Biochemist: The target is a heavy-metal-associated domain-containing protein from an unclassified Halobacillus: MKEMTLKVKEITGPSDKDIITDNLAAVWGVRSTKVNAPLGEVTISYNEEAASRVDIEQAVKNAGFTLI
The starting binder is an antibody Fv: VH: QVQLVQSGGEVKKPGASVKVSCKASGYSFRISNISWVRQAPGQGLEWMGWINANIRKTNYEQKFQGRVTMTTDTSTGTAYMELRSLTSDDTAVYYCARAMGRVTSGQYSNDFEVWGQGTTVTVSS VL: DIQLTQSPDSLAVSLGERATINCKSSQSLLDEITGRNFLAWYQQKPGQPPKLLIYWASTRLSGVPDRFSGSGSGTDFTLTISSLQAEDVAVYYCQQAQFIPLTFGGGTKVDIK

The predicted pose of the binder on its target:
Amino acid sequence: MKEMTLKVKEITGPSDKDIITDNLAAVWGVRSTKVNAPLGEVTISYNEEAASRVDIEQAVKNAGFTLI
Amino acid sequence: QVQLVQSGGEVKKPGASVKVSCKASGYSFRISNISWVRQAPGQGLEWMGWINANIRKTNYEQKFQGRVTMTTDTSTGTAYMELRSLTSDDTAVYYCARAMGRVTSGQYSNDFEVWGQGTTVTVSS
Amino acid sequence: DIQLTQSPDSLAVSLGERATINCKSSQSLLDEITGRNFLAWYQQKPGQPPKLLIYWASTRLSGVPDRFSGSGSGTDFTLTISSLQAEDVAVYYCQQAQFIPLTFGGGTKVDIK
């Protein structure tokens, strides 16, 4: 298991939090997420044998968010 | 309400291939992870692999690596599993299943909440 | 690969009595980051797909009757049916999702005595 933090350009309101966290559900091996919207941070714990950092980043981008 | 509807049963000869379809309704296919699980007659459950439709990535169980291909068609909301070079040991019911995903805010489960009805594949000479 | 050993292979229980099914994992299913055990229980009736009952070892899926409960941590897990009903006649499977590949127990057949 690993933990990573992504910087996301703009996270505005509860709707954006739900969009990010729902898109991460499609990545098998994501176990928990924590969203700090004021800081634009998403912290993800995941099974690195099932998902890579790139997979997680791609899911956030596919949700319509820009990584910094 | 999410439903998974699979294609009908098939009878195949050894050495042939089979392609089973799994049509999803009632959810966004682009954020879905679909697993395939099979069950031989009178036997337990065997996980074959999964496909993440969102990022178009697959993970196959080692036993099936090289013989199985999992794909999706997002325009129809359909997942496919193709198994090649069939033998009598491949006679089974094949299920597609969707992982539960996000359970609560920030917590996830990968257990199979929704299952297709199953597709019987019989391999006989 | 993680082996899940279920016991007993079959069980006959009188209506209204307690049924107990054990599942032992060859490695710990406790995820130390989340504090959760990635162990699920399924019910399967003839001609039907499996039905998820319990996830995270002890959390009932919405709509599952209260008579079903899961317990245990690490390597040793238990499914309990506190008062067996006629509709509970089925095969029960444990399944782990902590490690790749995903694996299932061999199943436990529960019948009315």
Where do they meet?

Structural biologist: The heavy chain covers the target's helix around D18 to A26, the loop bearing W28, the strand from R31 to T33, and a second helix around D55 to N62. The light chain reaches target M1, W28, R31 and N47. Numbering is sequential along each chain, with no antibody scheme. Nothing here is measured: every structure and every effect on binding is computed. We compare each mutant with the reference, the best design so far, beginning with the starting Fv.

Biochemist: Is heavy R102→N + heavy Y108→N worth synthesizing for tighter binding?

Structural biologist: No, it is predicted to bind worse. In CDR-H3, R102 forms salt bridges with target D18 and D22, while Y108 lies between helix and strand, against target T21, L24, A25 and V30 to T33. Asparagine at 102 finds no lasting partner, and at 108 it makes only hydrogen bonds to the target backbone. Losing either the charge or the ring could be responsible.

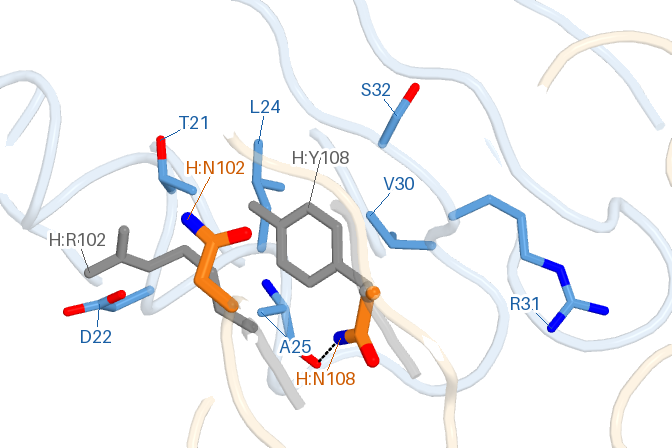
Heavy Y108→N + heavy R102→N near target T21, D22, A25 and R31, with old side chains gray, new ones orange and target residues blue. Dashes in these pictures mark polar contacts in a single prediction; only those that persist from model to model count as bonds in the text.

Biochemist: Could heavy Y108→G + heavy N110→F give a tighter hold?

Structural biologist: No, the modelled hold is looser. Glycine keeps only the backbone hydrogen bond to target R31. Phenylalanine extends position 110's reach from target W28 to A26 and V27, but apparently cannot make up for the missing tyrosine, though neither edit is seen alone.

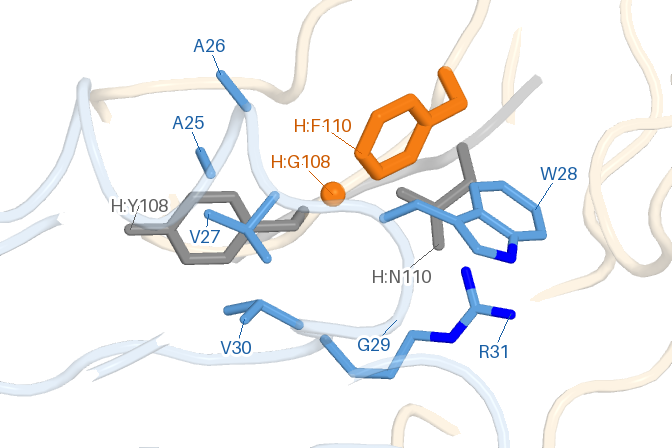
Heavy Y108→G + heavy N110→F beside target A25 through R31.

Biochemist: Does heavy G106→R compromise recognition?

Structural biologist: Yes, predicted recognition suffers. This CDR-H3 residue keeps its backbone hydrogen bond with target T33, but the arginine now lies against target K34. I suspect the like charges are unfavorable. Heavy Y108 also loses touch with target L24.

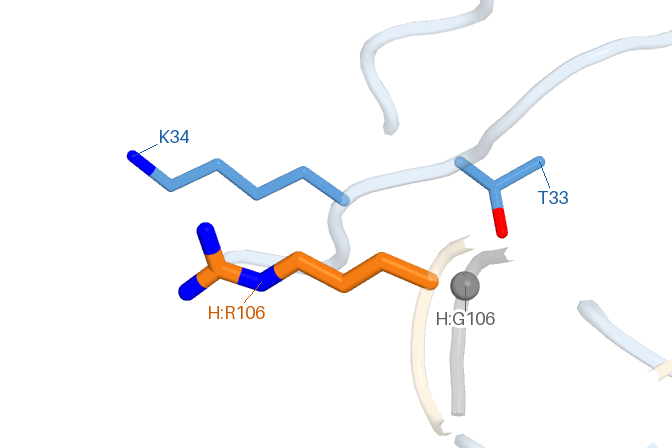
Heavy G106→R with target T33 and K34.

Biochemist: Would heavy I55→R + heavy N110→G be worth making?

Structural biologist: No, predicted binding is far worse. In the reference, I55 of CDR-H2 rests against target D55 and Q58, and N110 against target W28. The mutant has no reliable placement on the target, so I cannot describe new contacts or divide the blame.

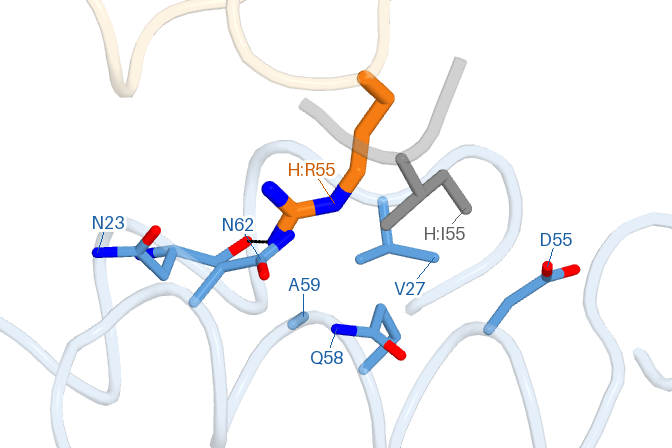
Heavy I55→R amid target V27, D55, Q58 and A59.

Biochemist: Could heavy I55→V + light I100→N tighten the grip?

Structural biologist: No, the computed grip is far looser, and again the pose is uncertain. Valine shortens the side chain facing the target's second helix, while asparagine puts a polar group where I100 of CDR-L3 meets target W28 and A50. Lost nonpolar contact at either place is a plausible cause.

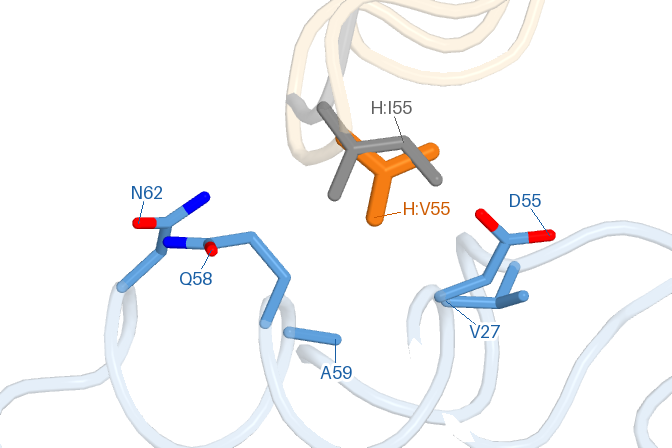
Heavy I55→V near target D55, Q58 and A59.

Biochemist: Does heavy N59→Q harm recognition?

Structural biologist: No, it is predicted to be essentially unaffected. N59 in CDR-H2 only grazes target E49, and the longer glutamine hydrogen-bonds to that residue's backbone. Such a bond may simply replace one to water. The reference stays.

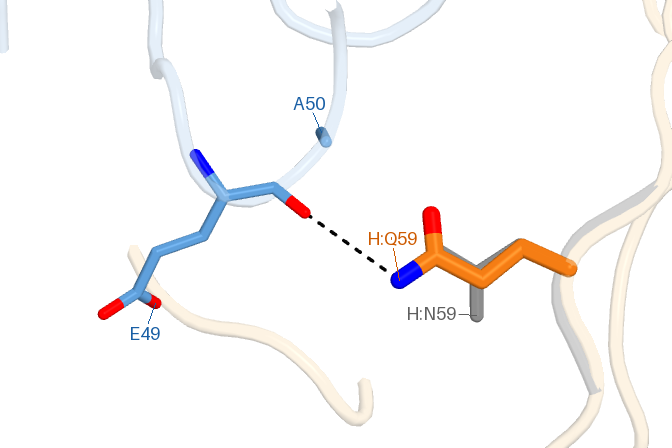
Heavy N59→Q with target E49 and A50.

Biochemist: Is heavy G101→L a candidate for synthesis?

Structural biologist: No, expect weaker binding. The CDR-H3 glycine hardly reaches target A25, whereas leucine presses against target D22. Next door, heavy R102 loses its salt bridge to target D18, and heavy N33 and N52 lose packing against the target. The added bulk seems to shift the fit.

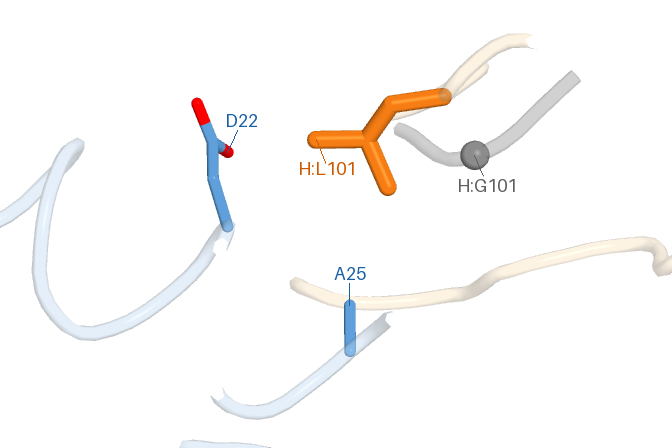
Heavy G101→L near target D22 and A25, with the old binder superimposed on the new pose.

Biochemist: Could heavy N52→M + heavy N110→W hold the target more tightly?

Structural biologist: No, the modelled hold stays similar. Methionine, in CDR-H2, trades asparagine's hydrogen bond to the backbone of target A26 for contact with V27 and W28. Tryptophan spreads over target A25, V27, W28 and V30 and hydrogen-bonds to the V30 backbone. Gains and losses may cancel, and we keep the reference.

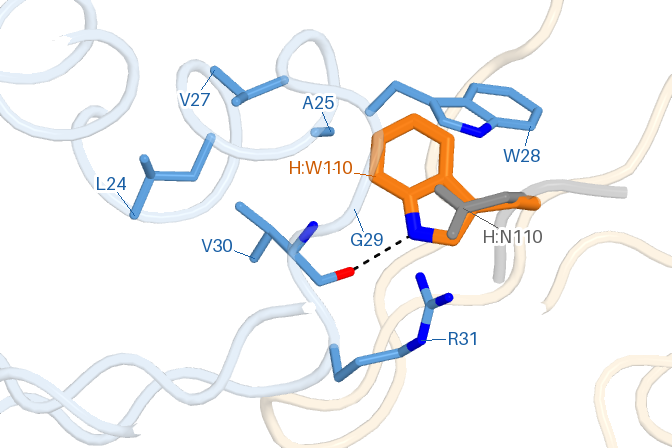
Heavy N110→W beside target A25, V27, W28 and V30.

Biochemist: Does heavy N52→S compromise recognition?

Structural biologist: No, predicted recognition improves, and this becomes the reference. Serine preserves the hydrogen bond to the backbone of target A26 without otherwise leaning on that residue, while heavy R102 eases off target T21. The contacts don't explain the gain, though a smaller donor may sit more comfortably.

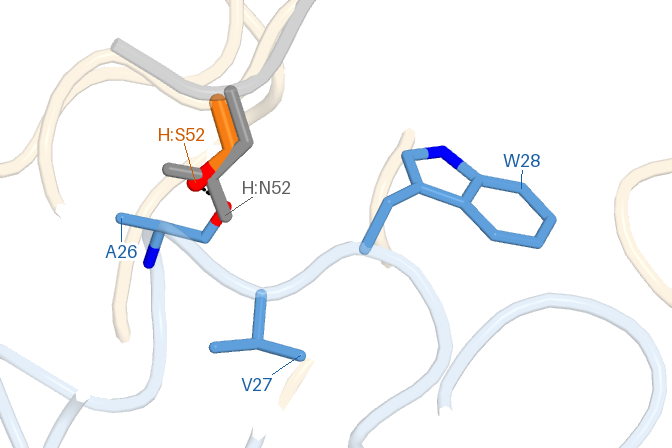
Heavy N52→S with target A26, V27 and W28.

Biochemist: Is heavy S32→D + heavy K57→R worth synthesizing?

Structural biologist: Probably not; computed binding looks unchanged. Aspartate in CDR-H1 firms up a faint contact with target A26, and arginine in CDR-H2 repeats lysine's salt bridge to target D55. Either positive side chain seems to serve. Nearby contacts rearrange, and the reference stands.

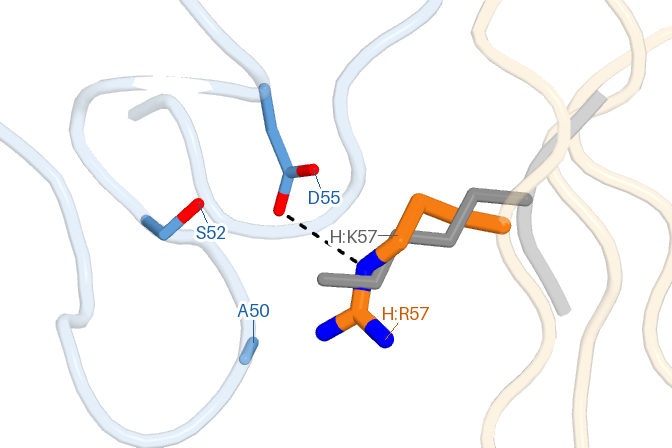
Heavy K57→R near target A50, S52 and D55.

Biochemist: Could light L102→A give a tighter hold?

Structural biologist: No, the predicted hold is about the same. The CDR-L3 leucine touches target W28, and alanine falls short of it. That contact may be dispensable, or offset by a new hydrogen bond from heavy N110 to target R31. Leucine stays.

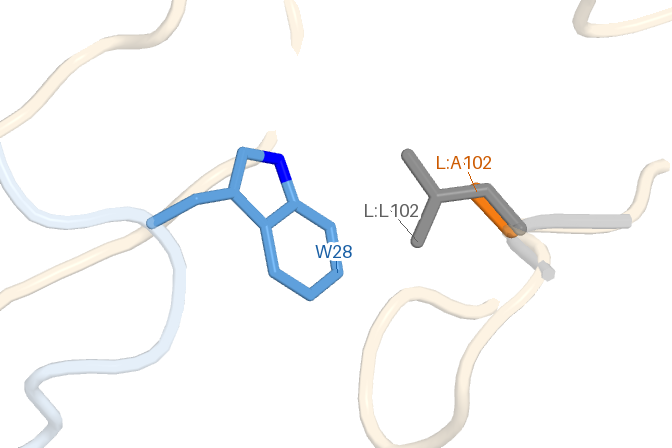
Light L102→A beside target W28.

Biochemist: Does heavy N54→L + light Q98→N impair recognition?

Structural biologist: No, modelled recognition improves, and both edits enter the reference. In CDR-H2, leucine gives up a hydrogen bond to the backbone of target N23 but nestles between the helices, against target N23, A26, A59 and N62, keeping its own backbone bond to N62. Heavy R30 picks up a hydrogen bond to target N23. In CDR-L3, position 98 keeps its backbone bond to target N47. Leucine suits those alanines and is the likelier contributor, but it is never tested alone.

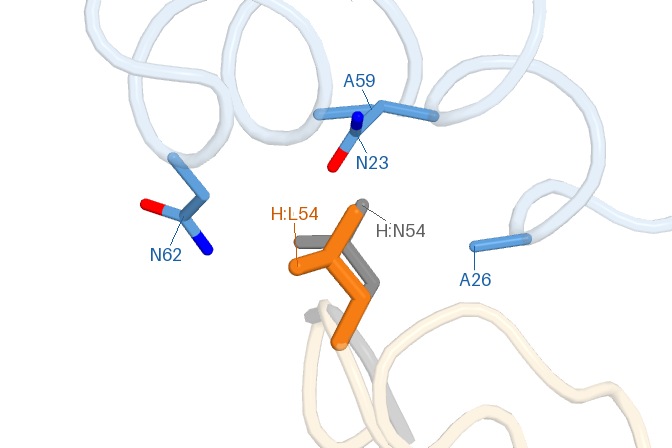
Heavy N54→L among target N23, A26, A59 and N62.

Biochemist: Would heavy N33→I + light I100→L be worth making?

Structural biologist: Yes, likely so: predicted binding is tighter, and the reference takes both. N33 in CDR-H1 touches only target W28, while isoleucine covers A26, V27 and W28. Light L100 keeps target W28 and regains A50, which I100 no longer reaches in the preceding reference. Both plausibly improve nonpolar packing around the target's loop, so they share the credit.

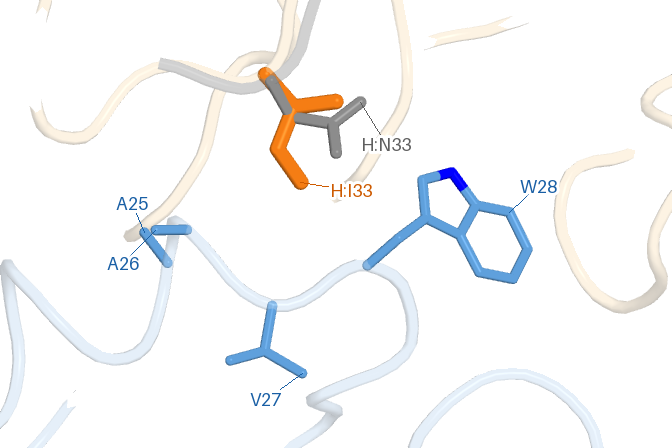
Heavy N33→I against target A26, V27 and W28.

Biochemist: Could heavy S52→N + heavy N110→K strengthen the hold?

Structural biologist: No, the computed hold is far looser. Restoring asparagine at 52 undoes an earlier gain, though the bond to target A26 survives. Lysine swaps N110's hydrogen bond to the backbone of target G29 for bonds to those of W28 and V30, and heavy I33 and I55 both lose target V27. Burying a charge beside W28 may be costly, but the reversal could contribute too.

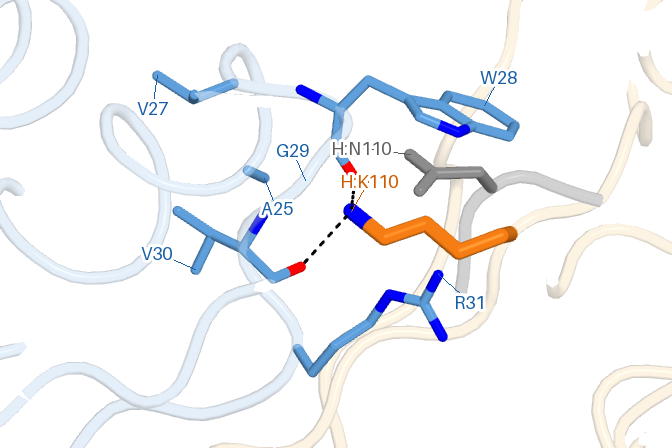
Heavy N110→K near target W28, G29 and V30.

Biochemist: Does heavy G106→Y + light I33→V compromise recognition?

Structural biologist: No, predicted recognition is about the same, so neither is kept. Tyrosine preserves the backbone bond with target T33, suggesting that arginine's trouble here is more than bulk. In CDR-L1, valine largely withdraws from isoleucine's contacts with target M1 and K2, which seem peripheral.

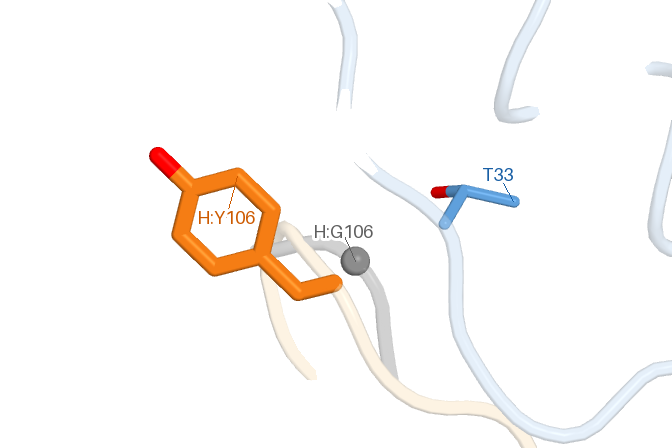
Heavy G106→Y with target T33.

Biochemist: Which design comes out best overall?

Structural biologist: The one carrying heavy N33→I + heavy N52→S + heavy N54→L + light Q98→N + light I100→L. It is predicted to bind far better than the start, with a confidently modelled interface: VH: QVQLVQSGGEVKKPGASVKVSCKASGYSFRISIISWVRQAPGQGLEWMGWISALIRKTNYEQKFQGRVTMTTDTSTGTAYMELRSLTSDDTAVYYCARAMGRVTSGQYSNDFEVWGQGTTVTVSS VL: DIQLTQSPDSLAVSLGERATINCKSSQSLLDEITGRNFLAWYQQKPGQPPKLLIYWASTRLSGVPDRFSGSGSGTDFTLTISSLQAEDVAVYYCQQANFLPLTFGGGTKVDIK

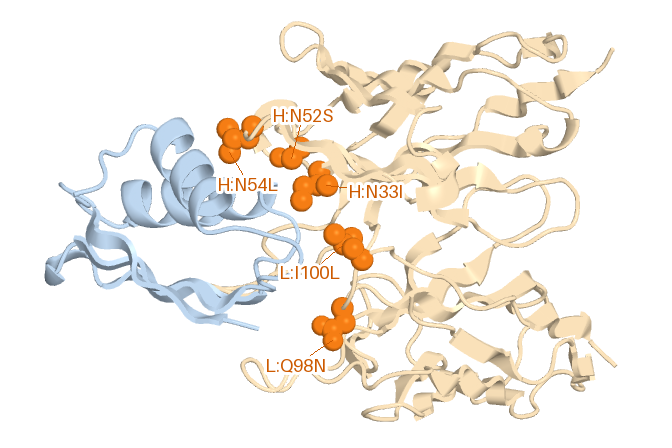
The final complex, with the target pale blue, the binder pale orange and side chains that differ from the start as orange spheres.

Biochemist: What does this target want from a binder?

Structural biologist: The predictions favor nonpolar cover for target A26, V27 and W28, supplied by heavy I33 and W50 and light L100, with heavy L54 and I55 against the helices. They favor a small hydrogen-bond donor at heavy 52, tyrosine at heavy 108 between helix and strand, and positive side chains at heavy 102 and 57, facing target D18, D22 and D55. Apart from serine 52, those preferences rest on paired edits or on contacts alone.

They disfavor leucine's bulk at heavy 101 and arginine at heavy 106, next to target K34. Less certainly, they argue against replacing heavy I55, making light 100 polar, or putting lysine or glycine at heavy 110. An extra contact, on its own, is no promise of tighter predicted binding.